Changing a minibinder against a DUF2000 family protein

The target is a DUF2000 family protein from Acidithiobacillus ferrianus.

Target sequence: MNRCVFVIAQDIPVGLVANTAAILSMTLGRNFPNLIGPDLIDGAGTFHRGITTLVLPILKATSEVISTIRSKVLSKDSGDIFVADVSNAAQETKTYEEYAARLQIALEDDLRYLGLCLYGPDSAVRSLTGNLPLFR

Starting binder sequence: GLKLSKKQKAELILEIILAYTAELKAREGTMNEDDLDDFRSDLYKDVAAVLAVEDSDVEDEGEEKVKAAYHAAYRDFEKEFEEQKRRARQ

This is the structural model for those sequences.
């Protein structure tokens, strides 16, 4: 069974937490569109667009822990886990072209991560994130 | 079409970053936080324009040295930018 978690920086404003999760969810949904359930009709005959079929827990961590998790996932040993990130490069830029330029001129050590999405085998995802608290 | 090698692109990126850094220092104290954000966005726009140019097939010697130079230049820009932004908040 697969598990999806979001790991988001713990000391940022709640609006930025929500925005980071929204951005990551769009990337997840594009890459795994079957995670979205069918459209439904309620008892009054009103139409509702399908939404996620997964529970999507949002965990908190420091930016440093987020960076460490990302590095572990990108290693050869973790090849079954899908990862997406949001970093300060996205915060600092106004267009996707500027974002690409900002990433091109950054060294890896220069990025500060706001969040990750991890999606993969349950035991592998839990091994990386099982000790992290939920945002509450 | 205009085409550029990867090394030529890196050289232009370095020139852009150095020019913006010089201008940032020359204009110290004249930009509020929004002005500073717009100034940095213009740097990114100019870099993006270079990156959008079609790559030439020419094999490049020395590209990595030039890239190391522009990474260092960007780090210097960012240090100056953050200091000015900190001052603009006061």
């Amino acid at each position: 069974m697969n598990r999806c978690v979001f790991v988001i920086a713990q000391d940022i404003p709640v609006g930025l937490v929500a925005n980071t999760a929204a951005i990551l969810s769009m990337t997840l949904g594009r890459n795994f569109p079957n995670l979205i359930g069918p459209d439904l009709i309620d008892g009054a005959g009103t139409f509702h667009r399908g939404i996620t079929t997964l529970v999507l827990p949002i965990l908190k961590a420091t930016s440093e822990v987020i960076s460490t998790i990302r590095s572990k996932v990108l290693s050869k040993d973790s090849g079954d886990i899908f990862v997406a990130d949001v970093s300060n490069a996205a915060q600092e830029t106004k267009t996707y072209e500027e974002y690409a330029a900002r990433l091109q001129i950054a060294l890896e050590d220069d990025l500060r991560y706001l969040g990750l999405c991890l999606y993969g085998p349950d035991s592998a995802v839990r091994s990386l994130t099982g000790n992290l608290p939920l945002f509450r | 079409g205009l085409k550029l090698s990867k090394k030529q692109k890196a050289e232009l990126i370095l020139e852009i970053i150095l020019a913006y850094t010089a201008e940032l220092k020359a204009r110290e104290g004249t930009m509020n936080e929004d002005d500073l954000d717009d100034f940095r966005s213009d740097l990114y726009k100019d870099v993006a324009a270079v990156l959008a140019v079609e790559d030439s097939d020419v094999e490049d010697e020395g590209e990595e040295k030039v890239k190391a130079a522009y990474h260092a230049a960007y780090r210097d820009f960012e240090k100056e930018f953050e200091e000015q932004k900190r001052r603009a908040r006061q």

All structures and binding outcomes here are computed predictions, not laboratory measurements.

In the first trial, the binder bearing L43→E + Y44→A is predicted to perform far below the running best, the starting design. Binder Y44, on helix 2, ordinarily lies against target T93, E98, R102 and I105 and hydrogen-bonds to R102, while neighbouring L43 only grazes I105. The variant cannot be placed reliably on the target. Losing the broad ring is a likely cause, although the new charge at position 43 may share the blame.

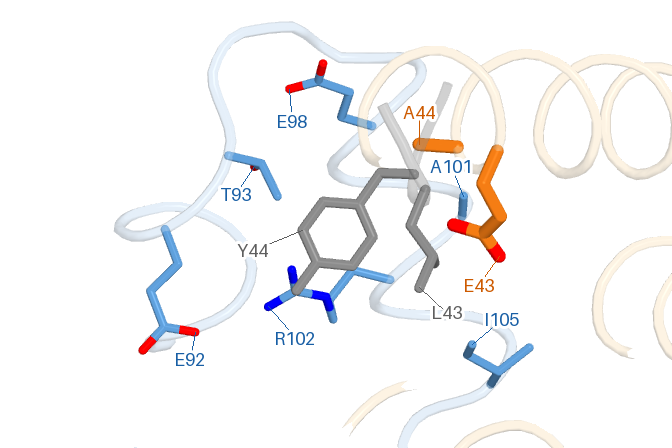
Y44→A + L43→E near target T93, E98, R102 and I105, with old side chains gray, new ones orange and target residues blue. In every panel, a dashed line is a polar contact in that particular model; the discussion ignores those that don't recur across predictions.

Next, D38→S + Y74→A + E78→P leaves the binder with much weaker predicted binding and no dependable pose. The changes remove the salt bridges from binder D38 to target K94 and from binder E78 to target R102, along with a tyrosine that covers target R102 and I105. Proline may also disrupt helix 3. These effects cannot be separated.

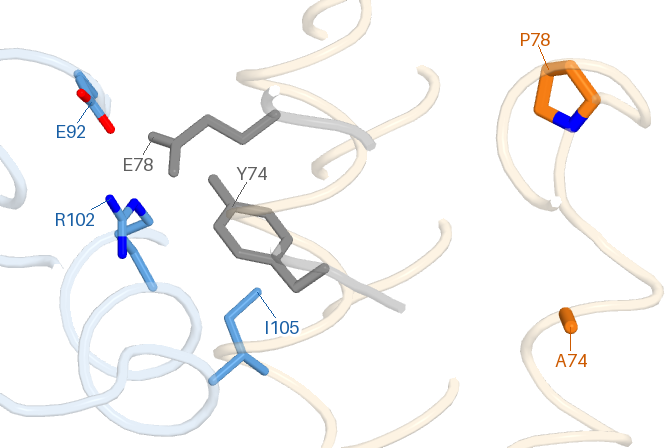
Y74→A + E78→P laid onto the earlier design's pose, near target E92, R102 and I105.

Grafting V47→G onto the running best loosens its predicted grip. The valine on helix 2 rests against target A101, which glycine scarcely reaches. Binder Y70 also loses its hydrogen bond to target Q104, though binder Y44 gains one to target E92. Glycine probably leaves a gap and makes the helix more flexible.

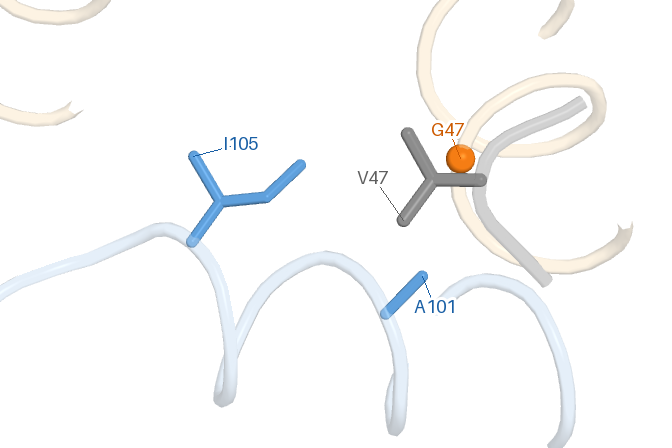
V47→G near target A101 and I105.

With A48→R, predicted binding suffers. Arginine might seem a natural partner for target E97, but it merely leans on that residue, as alanine does, and forms no salt bridge. Meanwhile binder L51 loses contact with target A101, suggesting that the long side chain disturbs the close fit of helix 2.

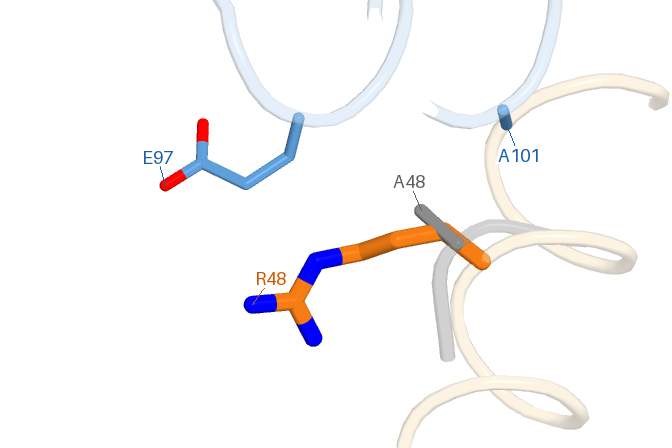
A48→R near target E97 and A101.

The binder bearing Y74→F is predicted to underperform the running best. The ring on helix 3 still covers target R102 and I105, but without its hydroxyl it cannot hydrogen-bond to R102. A new bond from binder Y44 to target E92 does not make up the difference. Since only the hydroxyl is removed, that group appears to matter in its own right.

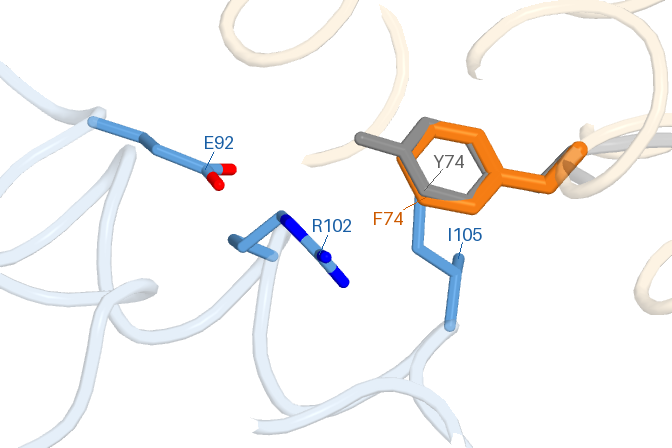
Y74→F near target E92, R102 and I105.

In the next trial, A49→V + H71→R is expected to leave the binder holding the target about as tightly as before. Binder position 49 has no lasting target contact with either residue. Binder H71 touches target I105 and L107 and hydrogen-bonds to the I105 backbone, whereas arginine keeps only the L107 contact. The histidine's other contacts thus seem dispensable, unless the valine compensates. The pair is not kept.

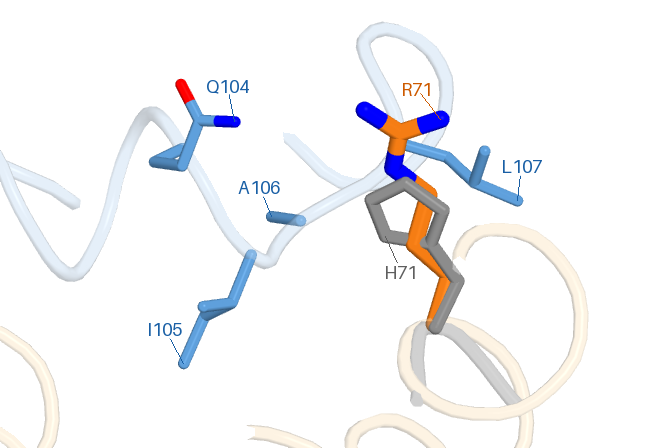
H71→R near target Q104, I105, A106 and L107.

Introducing R40→Y greatly loosens the predicted grip. Binder R40, on helix 2, lies against target E92, and with tyrosine in its place no convincing complex emerges. A flexible, positive side chain plausibly suits this acidic loop residue better than a rigid, neutral ring, although the modest original contact hardly explains so large a loss.

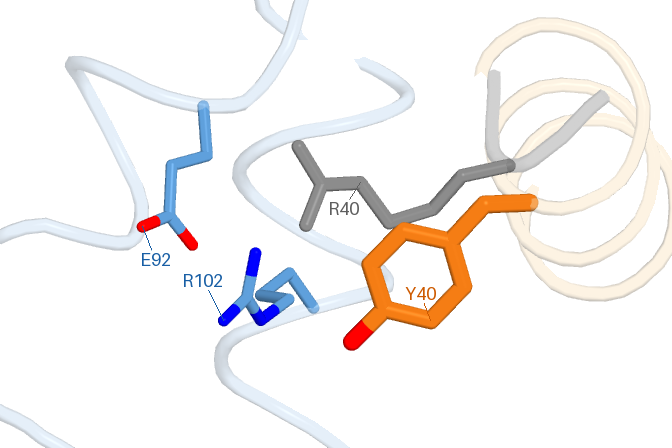
R40→Y near target E92 and R102.

With Y70→H + R75→Y, computed binding declines. On helix 3, binder Y70 hydrogen-bonds to target Q104 and touches I105, while binder R75 forms a salt bridge with target D110. Neither replacement keeps a steady contact. Histidine may be too short and tyrosine lacks the charge, but their separate costs are unknown.

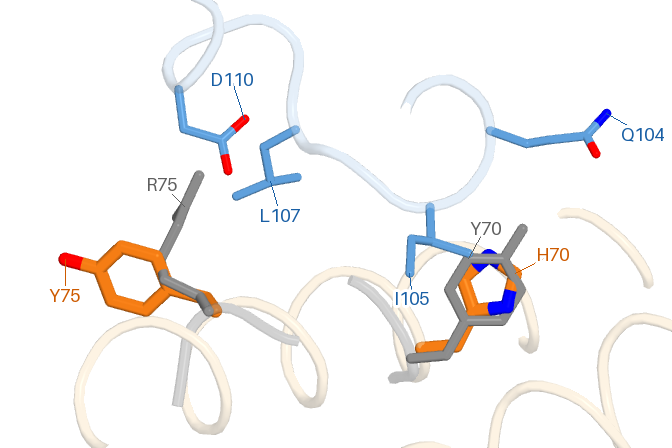
Y70→H + R75→Y near target Q104, I105, L107 and D110.

The binder bearing Y44→F + K45→Y + R75→K falls below the running best in predicted binding. Binder F44 preserves the tyrosine's packing but loses the hydrogen bond to target R102, and binder Y45 only brushes target E98, against which the lysine rests. Binder K75 keeps the salt bridge to target D110 and adds contact with L107. The lost contacts point toward positions 44 and 45, without singling out either.

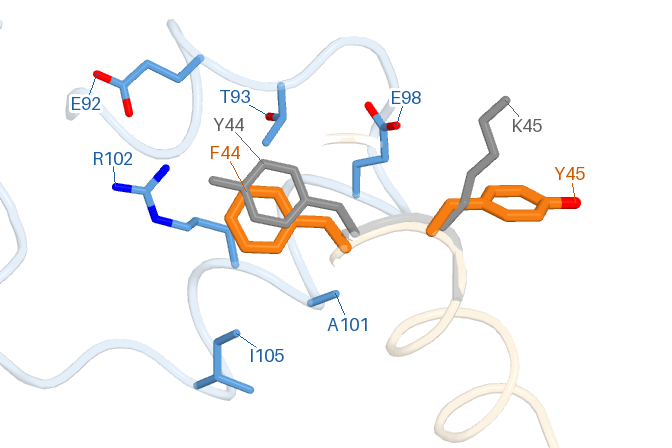
Y44→F + K45→Y near target T93, E98, R102 and I105.

Next, I13→F + Y44→R is predicted to make the binder hold the target far less tightly, and no trustworthy pose results. Binder I13, on helix 1, only skims target I105. Arginine at binder position 44 replaces a well-packed ring and would put a positive charge beside target R102. That looks the likelier problem, though this trial alone cannot show it.

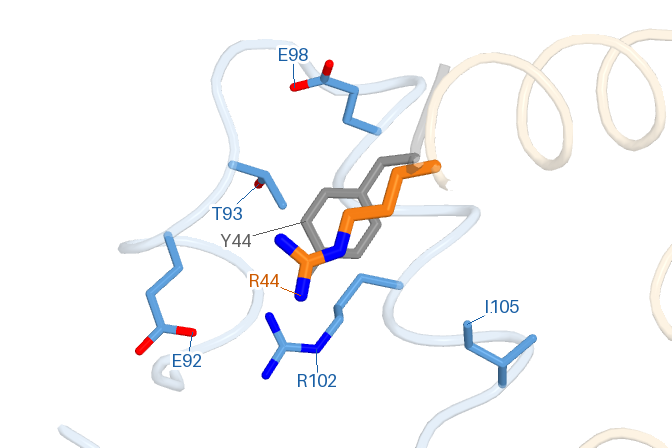
Y44→R near target E92, T93, E98, R102 and I105.

Grafting I13→F alone onto the running best improves its predicted grip. The larger ring settles against target Q104, apparently giving helix 1 a foothold that isoleucine is too short to provide. This also implicates Y44→R in the preceding loss. The F13 variant becomes the running best.

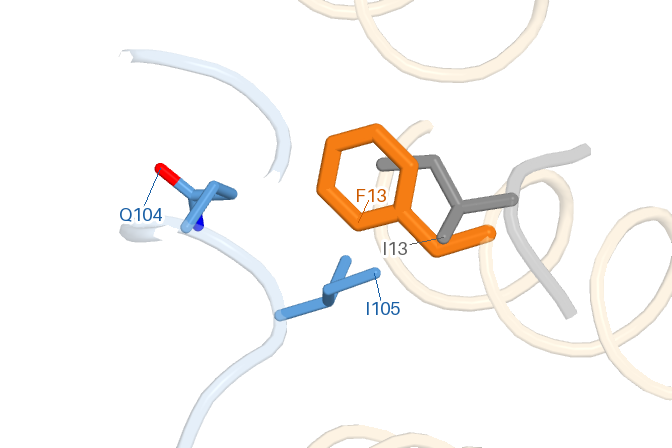
I13→F near target Q104 and I105.

With E15→K + E82→R + A88→L, predicted binding improves. On helix 3, binder E82 sits near the like charge of target E92, whereas arginine forms a salt bridge with it, at the price of approaching positive target R102. Binder R40 also gains a salt bridge to E92, and binder F13 now reaches target I105. Binder positions 15 and 88 have no steady target contact before or after. The charge reversal at 82 is an attractive explanation, but it is not tested alone. All three changes are carried forward.

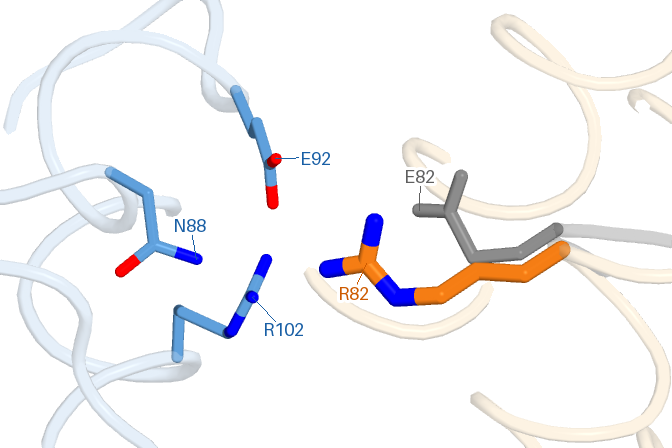
E82→R near target N88, E92 and R102.

The binder bearing F13→D + D38→N + R75→M is predicted to fall far short of the running best, and its position on the target becomes uncertain. Aspartate puts a short, charged side chain where the ring lies on target Q104 and I105. The other changes neutralize the binder's salt-bridge partners for target K94 and D110. Any or all of these losses could be responsible.

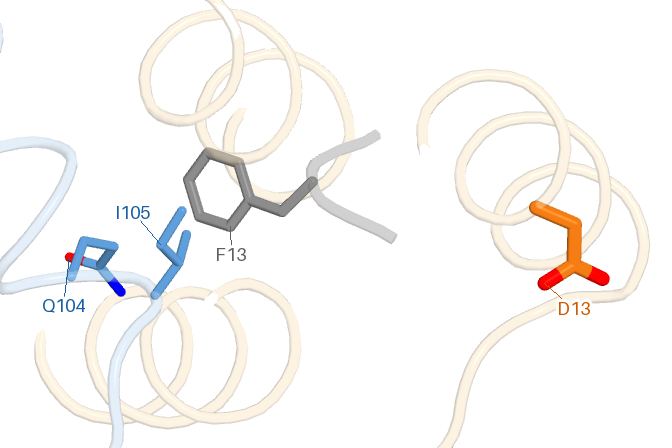
F13→D laid onto the earlier design's pose, near target Q104 and I105.

Next, Q8→E + V53→I is expected to leave the binder holding the target more tightly. Binder position 8 lies on helix 1 and position 53 in a loop, and neither makes steady contact with the target before or after. The contacts therefore do not explain the gain. Both changes join the running best.

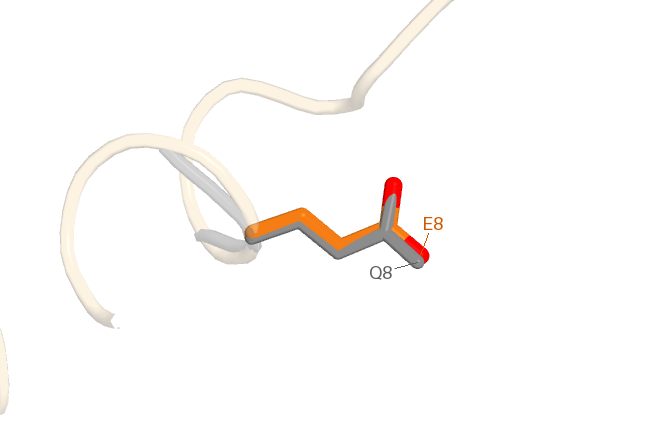
Q8→E, with no target residue close enough to be drawn.

Grafting V47→I onto the running best sharply weakens its predicted grip. By now the valine touches both target A101 and I105, and isoleucine does the same. Elsewhere, however, binder F13 loses contact with target I105, and binder R40 loses its salt bridge to target E92 while moving away from target R102. The extra methyl group may shift the binder on the target. Since glycine also fares worse, the site seems to call for a side chain of just valine's size.

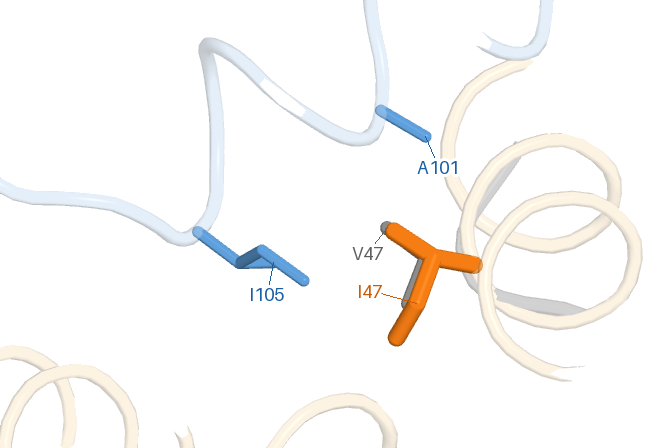
V47→I near target A101 and I105.

With Y20→F, predicted binding suffers. Neither ring at this helix 1 position is in steady contact with the target, so the interface offers no direct explanation. The hydroxyl may help the binder keep its own shape.

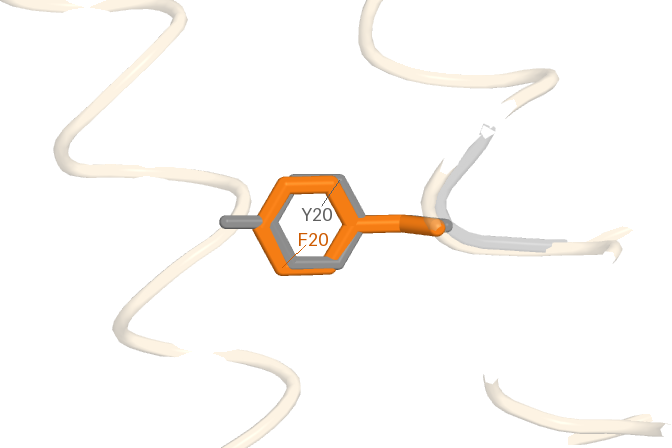
Y20→F, with no target residue close enough to be drawn.

The best design overall carries Q8→E + I13→F + E15→K + V53→I + E82→R + A88→L. Its predicted binding is far better than that of the start, and its interface is modelled with confidence.

Final binder sequence: GLKLSKKEKAELFLKIILAYTAELKAREGTMNEDDLDDFRSDLYKDVAAVLAIEDSDVEDEGEEKVKAAYHAAYRDFEKEFREQKRRLRQ

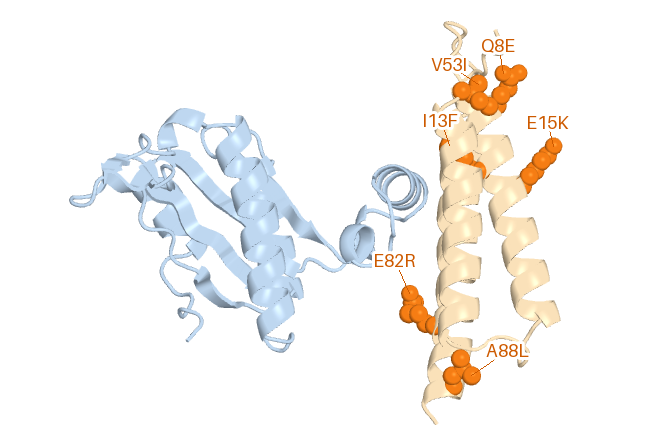
The final complex, with the target pale blue, the binder pale orange and the side chains that differ from the start as orange spheres.

The predictions favor a binder that closely covers the target helix running from E97 to I105. They prefer tyrosines at binder positions 44 and 74, whose rings pack against target R102 and I105 while hydrogen-bonding to R102. They also favor phenylalanine at 13 against target Q104 and I105, valine at 47 against A101 and I105, and a small alanine at 48 against E97. Binder L51 and Y70 extend the contact around target Q104, while binder H71 appears more open to replacement.

Around this core, the favored design pairs opposite charges: binder D38 with target K94, binder R40 with target E92, binder R75 with target D110, and binder E78 with target R102. Of these binder positions, only 40 is tested alone. Arginine at binder 82 may help chiefly by removing a negative charge near target E92, because in the final model it no longer bridges to E92 and lies near positive target R112.

The predictions argue against replacing either central tyrosine, shrinking or enlarging binder V47, putting a long side chain at 48, or trading binder R40 for a ring. They also favor keeping binder Y20, even though it has no steady contact with the target.